# Designing an antibody Fv against a helix-turn-helix DNA binding protein

Target sequence: MSSPTRELIEIQLGATKRKSLTGLVRQGRQAGHGWRKIADAVSRESGIPVSHTTIARWFENEAVTS

Starting Fv, numbered sequentially along each chain: VH: QVQLVQSGAEVKKPGSSVKVSCKASGGTLSNQYISWVRQAPGQGLEWMGGILTNPGVANYAQKFQGRVTITADESTSTAYMELSSLRSEDTAVYYCARFEFDDDSDDDDEIGFKMIWGQGTTVTVSS VL: QSALTQPASVSASPGQSITISCTGTSSDVDRIDDVSWYQQHPGKAPKLLIFDTSYRISGVSHRFSGSKSGNTASLTISGLQAEDEADYYCASFSEKEPLVFGTGTKVTVL

All structures and outcomes here were predicted by computer rather than measured, and real binding may differ.

## The heavy-chain loops and nearby light-chain positions

The first design carried VH D102T/F113M in CDR-H3. D102 had a backbone hydrogen bond with target R44, and F113 lay against target P49. The variant's predicted binding outperformed the starting Fv, making it the running best. Both contacts survived, and VL D52 gained a hydrogen bond to the backbone of target H52. Removing a negative charge or adding a flexible hydrophobic side chain may have helped, but the swaps were not separated.

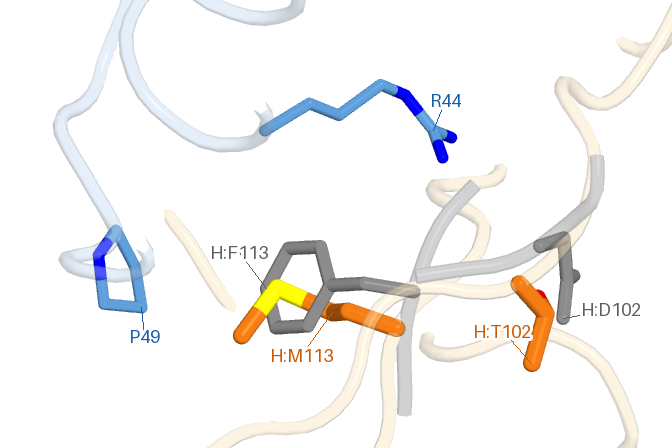
VH D102T/F113M near target R44 and P49, with old side chains gray, new ones orange and target residues blue. Here and below, any dashes link polar atoms that lie close in one sampled model; a bond that most other predictions lack is treated as absent in the text.

Next came VH N31D, where the asparagine touched target T16 and had a backbone hydrogen bond with Q12. Predicted binding held, and the running best stayed. The aspartate kept the T16 contact but lost the hydrogen bond, while VL D52 settled against target H52. This position seemed to accept either an amide or an acid.

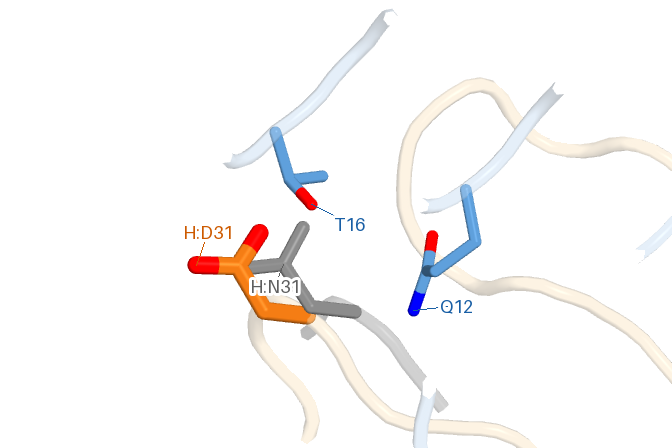
VH N31D beside target Q12 and T16.

VH L52F/VL F51R changed two hydrophobic residues. L52 sat among target L8, I11, Q12 and I48, while F51 covered target P49, V50 and S51. With these swaps, the binder was predicted to bind less tightly. VH F52 and its neighbours P55 and V57 lost touch with target I11, and VL R51 left its patch for a salt bridge with target D40. New charge pairing probably could not repay the lost packing.

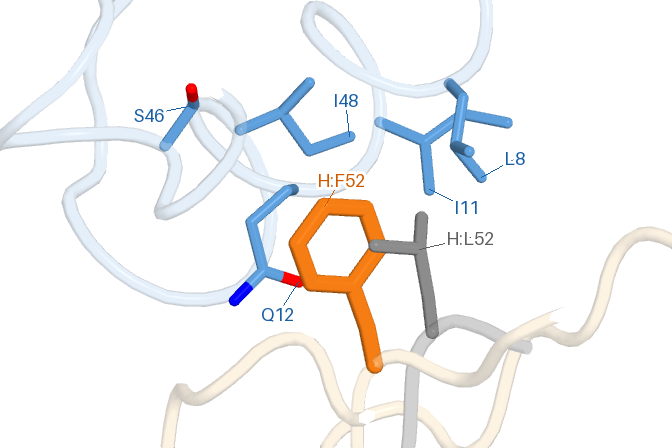
VH L52F with target L8, I11, Q12, S46 and I48.

In VH F99Y/VL F93L, the original phenylalanines rested on target P49 and T5, respectively. The modelled interaction matched that of the running best, so neither swap was kept. VH Y99 still met P49, as its similar ring would suggest. VL L93 only grazed target T5 and T54, at no evident net cost.

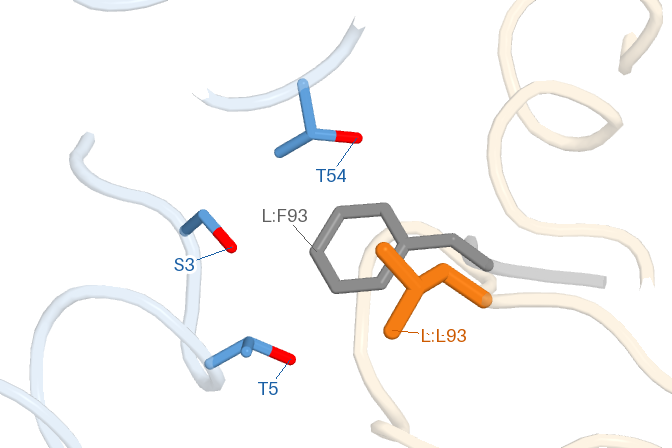
VL F93L near target S3, T5 and T54.

VH P55V replaced a CDR-H2 proline that leaned on target I11. Its predicted binding surpassed the running best, and the swap was carried forward. The valine merely brushed target I11 and A15, so local packing did not explain the gain. Elsewhere, VL S94 gained a backbone hydrogen bond with target T5, and VL E95 reached target S3. Removing proline's backbone constraint may have let the Fv settle differently.

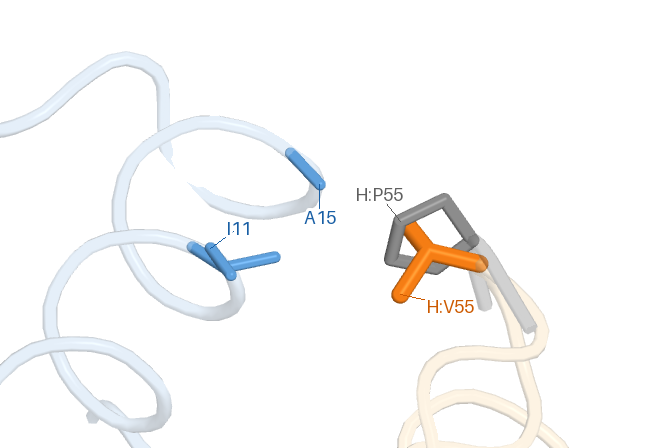
VH P55V next to target I11 and A15.

The following design combined VH N31D/N54T/F99Y/VL D30G. N31 contacted target Q12 and T16, N54 skimmed target Q12, A15 and T16, F99 met target P49, and D30 had no steady partner. Predicted binding improved, and all four swaps entered the running best. VH D31 and Y99 preserved their contacts, VH T54 nestled against target T16, and VL G30 remained unengaged. VH D108 gained a backbone hydrogen bond with target R36 as VL D52 and S54 lost their bonds to it. Since N31D and F99Y had appeared in neutral designs, N54T or D30G was the likelier contributor, though neither was isolated.

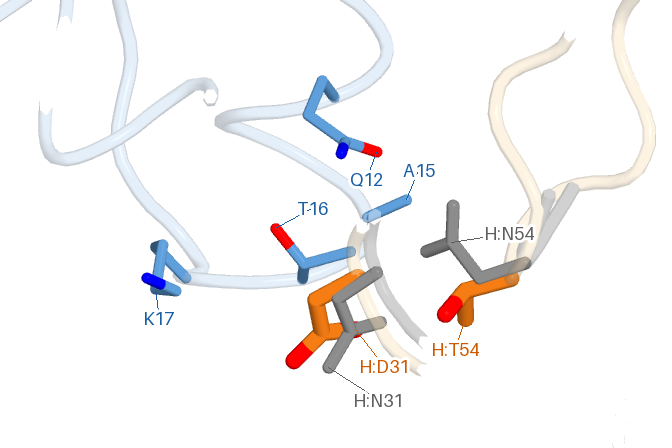
VH N31D/N54T with target Q12, A15, T16 and K17.

## CDR-H3, CDR-L3 and the residues around them

VH F101D/VL Y55E/F93G/S94W altered several areas at once. F101 lay across target S43, R44 and G47, and Y55 against target R36. F93 touched target T5, V50, T54 and W58, while S94 had its backbone bond with T5. The binder was predicted to bind far less tightly, and its pose changed. VH D101 sat near the like-charged target D40, VL E55 met target S51, and VL G93 and W94 scarcely reached target L8. Losing three aromatic rings plausibly undid the original fit.

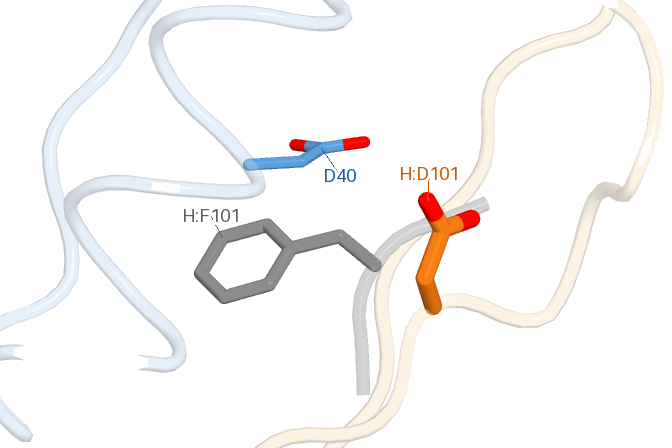
VH F101D near target D40, with the old binder overlaid on the new pose.

VH F101L/D108L/D109L/VL E95S again involved F101, along with D108, which bonded to target R36, and the unengaged D109. VL E95 had hydrogen bonds with target S3, T5 and W58 and a salt bridge with R57. The modelled interaction was much weaker than that of the running best. VH L101 retained target S43 and R44 but lost G47, L108 kept the backbone bond, and L109 found no partner. VL S95 only brushed target P4. Short and uncharged, serine probably could not replace the glutamate's network, although the other swaps may have contributed.

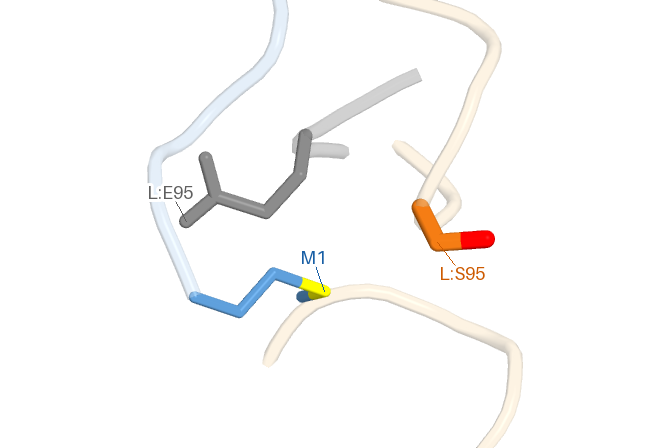
VL E95S near target M1, with the old binder overlaid on the new pose.

VH Y33M/VL E95W changed the same glutamate together with a tyrosine that touched target L8 and I48. The variant's predicted binding fell far below the running best. VH M33 kept only I48, and VL W95 hardly touched target P4, with the polar network gone. Neither a small nor a bulky neutral residue had reproduced E95's contacts, suggesting that its charge and shape both mattered, though the loss of Y33 could share the blame.

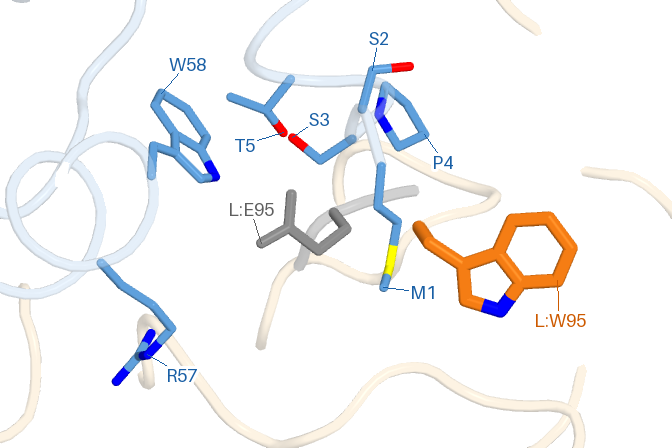
VL E95W with target M1, S2, S3, P4, T5, R57 and W58.

## The central patch and the interface rim

In VH V57Y/D103M/D107E/VL F51Y, V57 had touched target I11, D103 had grazed target R44, D107 had no steady contact, and F51 had covered target P49 through S51. Predicted binding held, leaving the running best unchanged. VH Y57 added target L8, while M103 and E107 stayed peripheral. VL Y51 kept target P49 and hydrogen-bonded to the backbone of V50 and S51. Tyrosine seemed a workable substitute there, trading some packing for polar contacts.

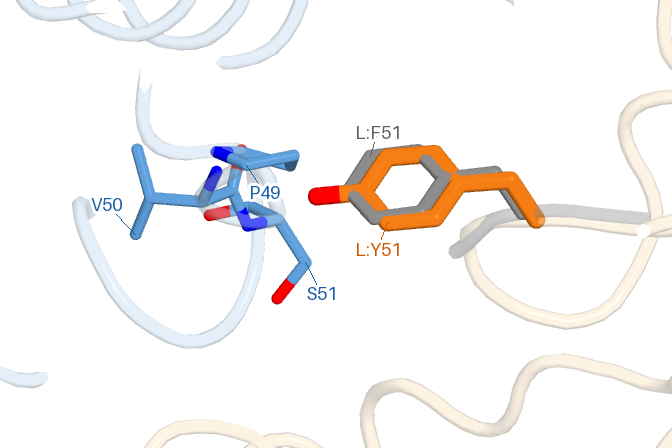
VL F51Y beside target P49, V50 and S51.

VH D31E/Y99F/D104Y/VL D33N came next. D31 met target Q12 and T16, and Y99 met P49. D104 paired with target R44 but lay near the like-charged D40, while D33 had a backbone bond with target T53 and a salt bridge with R57. The binder was expected to bind just as tightly, and the swaps were set aside. VH E31 added a salt bridge with target K17, F99 kept P49, and Y104 lay against target D40 and R44. VL N33 retained only faint contacts. These gains and losses may have cancelled.

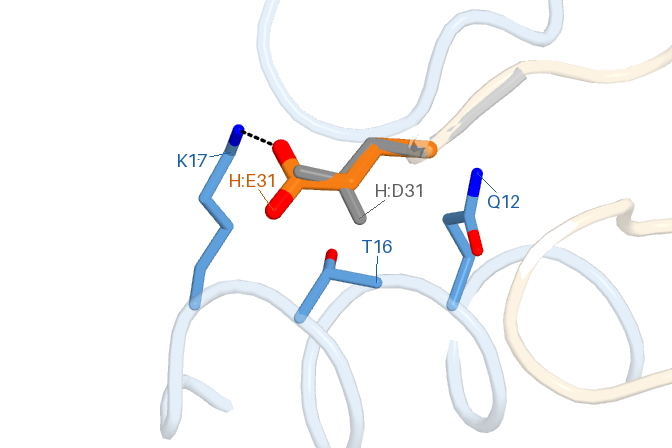
VH D31E with target Q12, T16 and K17.

VH V55P/VL V29G restored the proline where valine now touched target I11, and changed a VL valine with no steady target contact. The modelled interaction was weaker than that of the running best. VH P55 still met I11, but the bonds from VH D108 to target R36 and from VL E95's side chain to target S3 disappeared. This agreed with the earlier preference for valine, although glycine may also have loosened CDR-L1.

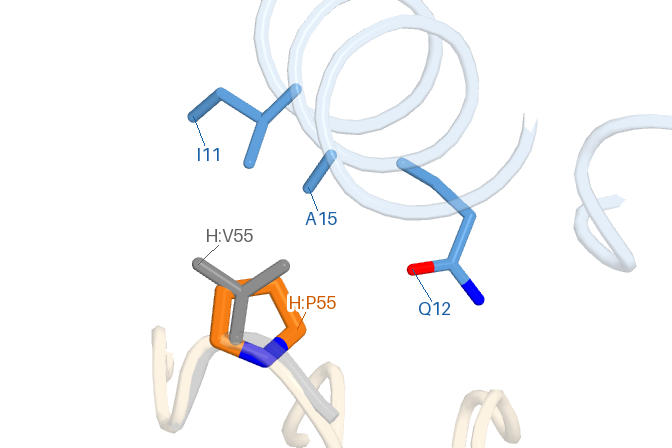
VH V55P near target I11, Q12 and A15.

VH L52Y/F101M replaced the leucine against target L8, I11 and Q12 and the ring across target S43, R44 and G47. Predicted binding dropped far below the running best. The complex could not be modelled reliably, so no new contacts could be assigned. Earlier results hinted that an aromatic ring fitted poorly at VH 52 and was needed at VH 101, but neither position was changed alone.

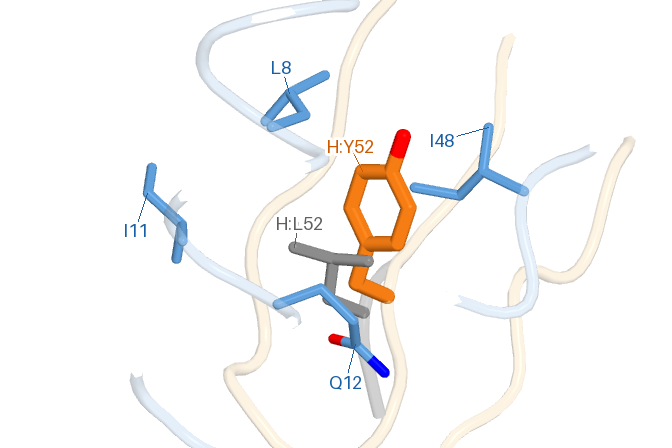
VH L52Y with target L8, I11, Q12 and I48.

VL D33E/F51L lengthened the acid that engaged target T53 and R57 and removed the ring over target P49 through S51. Predicted binding worsened sharply. VL E33 only skimmed T53, L51 only skimmed P49, and VH M113 also lost P49. Because an earlier design had tolerated losing D33's contacts, the missing ring was the stronger suspect.

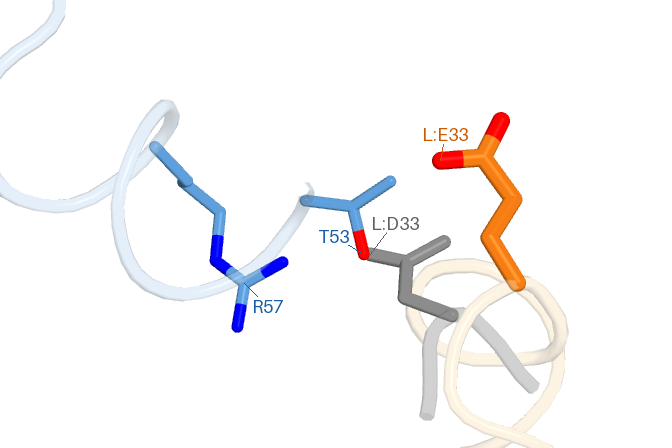
VL D33E near target T53 and R57.

## Positions at the edges of the binding loops

VH I111V/VL T53V changed an isoleucine that grazed target R36 and D40 and a threonine with no steady partner. The binder was predicted to bind more tightly and became the running best. VH V111 remained marginal, VL V53 remained unengaged, and VL D33 lost its salt bridge with target R57. The contacts did not explain the improvement.

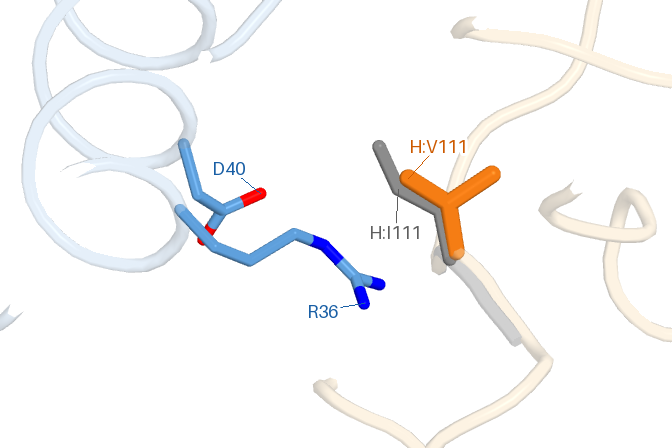
VH I111V beside target R36 and D40.

VL P98Q replaced a CDR-L3 proline resting on target T5. The modelled interaction was weaker than that of the running best. The glutamine still touched T5, and VL D33 regained target R57. However, VL E95 lost its side-chain bond to target S3 and its backbone pairing with T5, and VH D108 lost its bond with target R36. The proline probably held the loop in a shape that positioned E95.

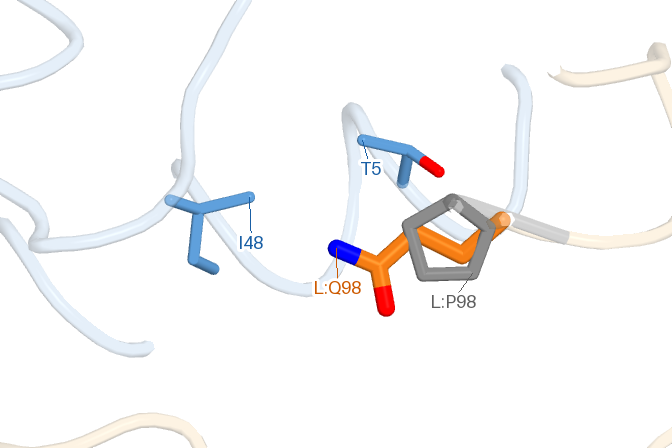
VL P98Q with target T5 and I48.

VL S94D changed the serine that had a backbone hydrogen bond with target T5. The variant's predicted binding underperformed the running best. The aspartate only brushed T5, VL E95 lost hydrogen bonds with target S3 and T5, and VL F93 lost target V50. An extra acid beside E95 may have distorted the loop.

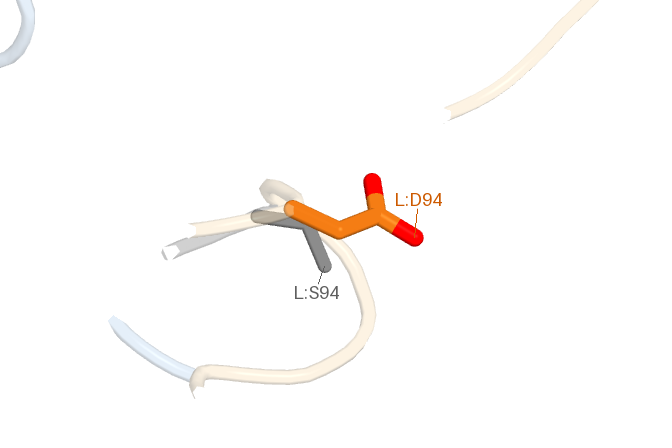
VL S94D, with no target residue close enough to be drawn.

## What this target wants from a binder

The best design overall carried VH N31D/N54T/P55V/F99Y/D102T/I111V/F113M/VL D30G/T53V. It had a confidently modelled interface and was predicted to bind far better than the starting Fv.

Final sequence: VH: QVQLVQSGAEVKKPGSSVKVSCKASGGTLSDQYISWVRQAPGQGLEWMGGILTTVGVANYAQKFQGRVTITADESTSTAYMELSSLRSEDTAVYYCARYEFTDDSDDDDEVGMKMIWGQGTTVTVSS VL: QSALTQPASVSASPGQSITISCTGTSSDVGRIDDVSWYQQHPGKAPKLLIFDVSYRISGVSHRFSGSKSGNTASLTISGLQAEDEADYYCASFSEKEPLVFGTGTKVTVL

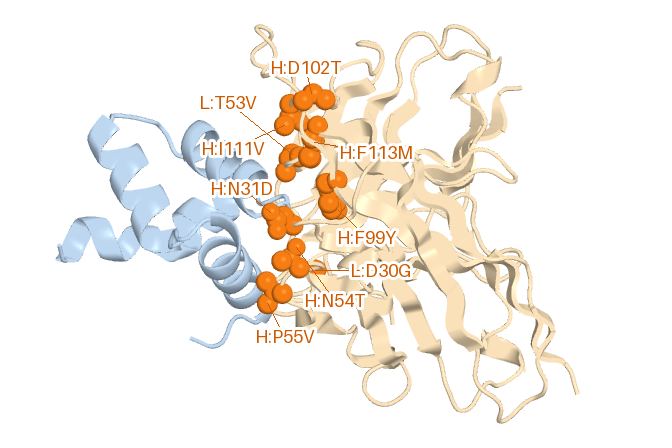
The whole final complex, with the target pale blue, the binder pale orange and side chains that differ from the start as orange spheres.

The predictions favored a preserved CDR-L3 against the target's N-terminal end. VL E95 supplied hydrogen bonds to target S3, T5 and W58 and a salt bridge with R57. Single swaps supported keeping the small, neutral S94 and the rigid P98 around it.

Against target L8, I11 and Q12, the predictions favored aliphatic side chains, with leucine at VH 52 and valine rather than proline at VH 55, alongside VH Y33. They also favored aromatic rings at VH 101, over target S43, R44 and G47, and at VL 51, over target P49 through S51. Apart from VH 55, these preferences came from combined swaps and were less certain. VH 31 accepted an amide or acid, and VH 99 accepted phenylalanine or tyrosine.

The changes to avoid were those that disturbed VL E95's network, put a ring at VH 52, or removed the rings at VH 101 and VL 51. Added salt bridges did not reliably improve predicted binding, and they never rescued a design that had lost these anchoring contacts.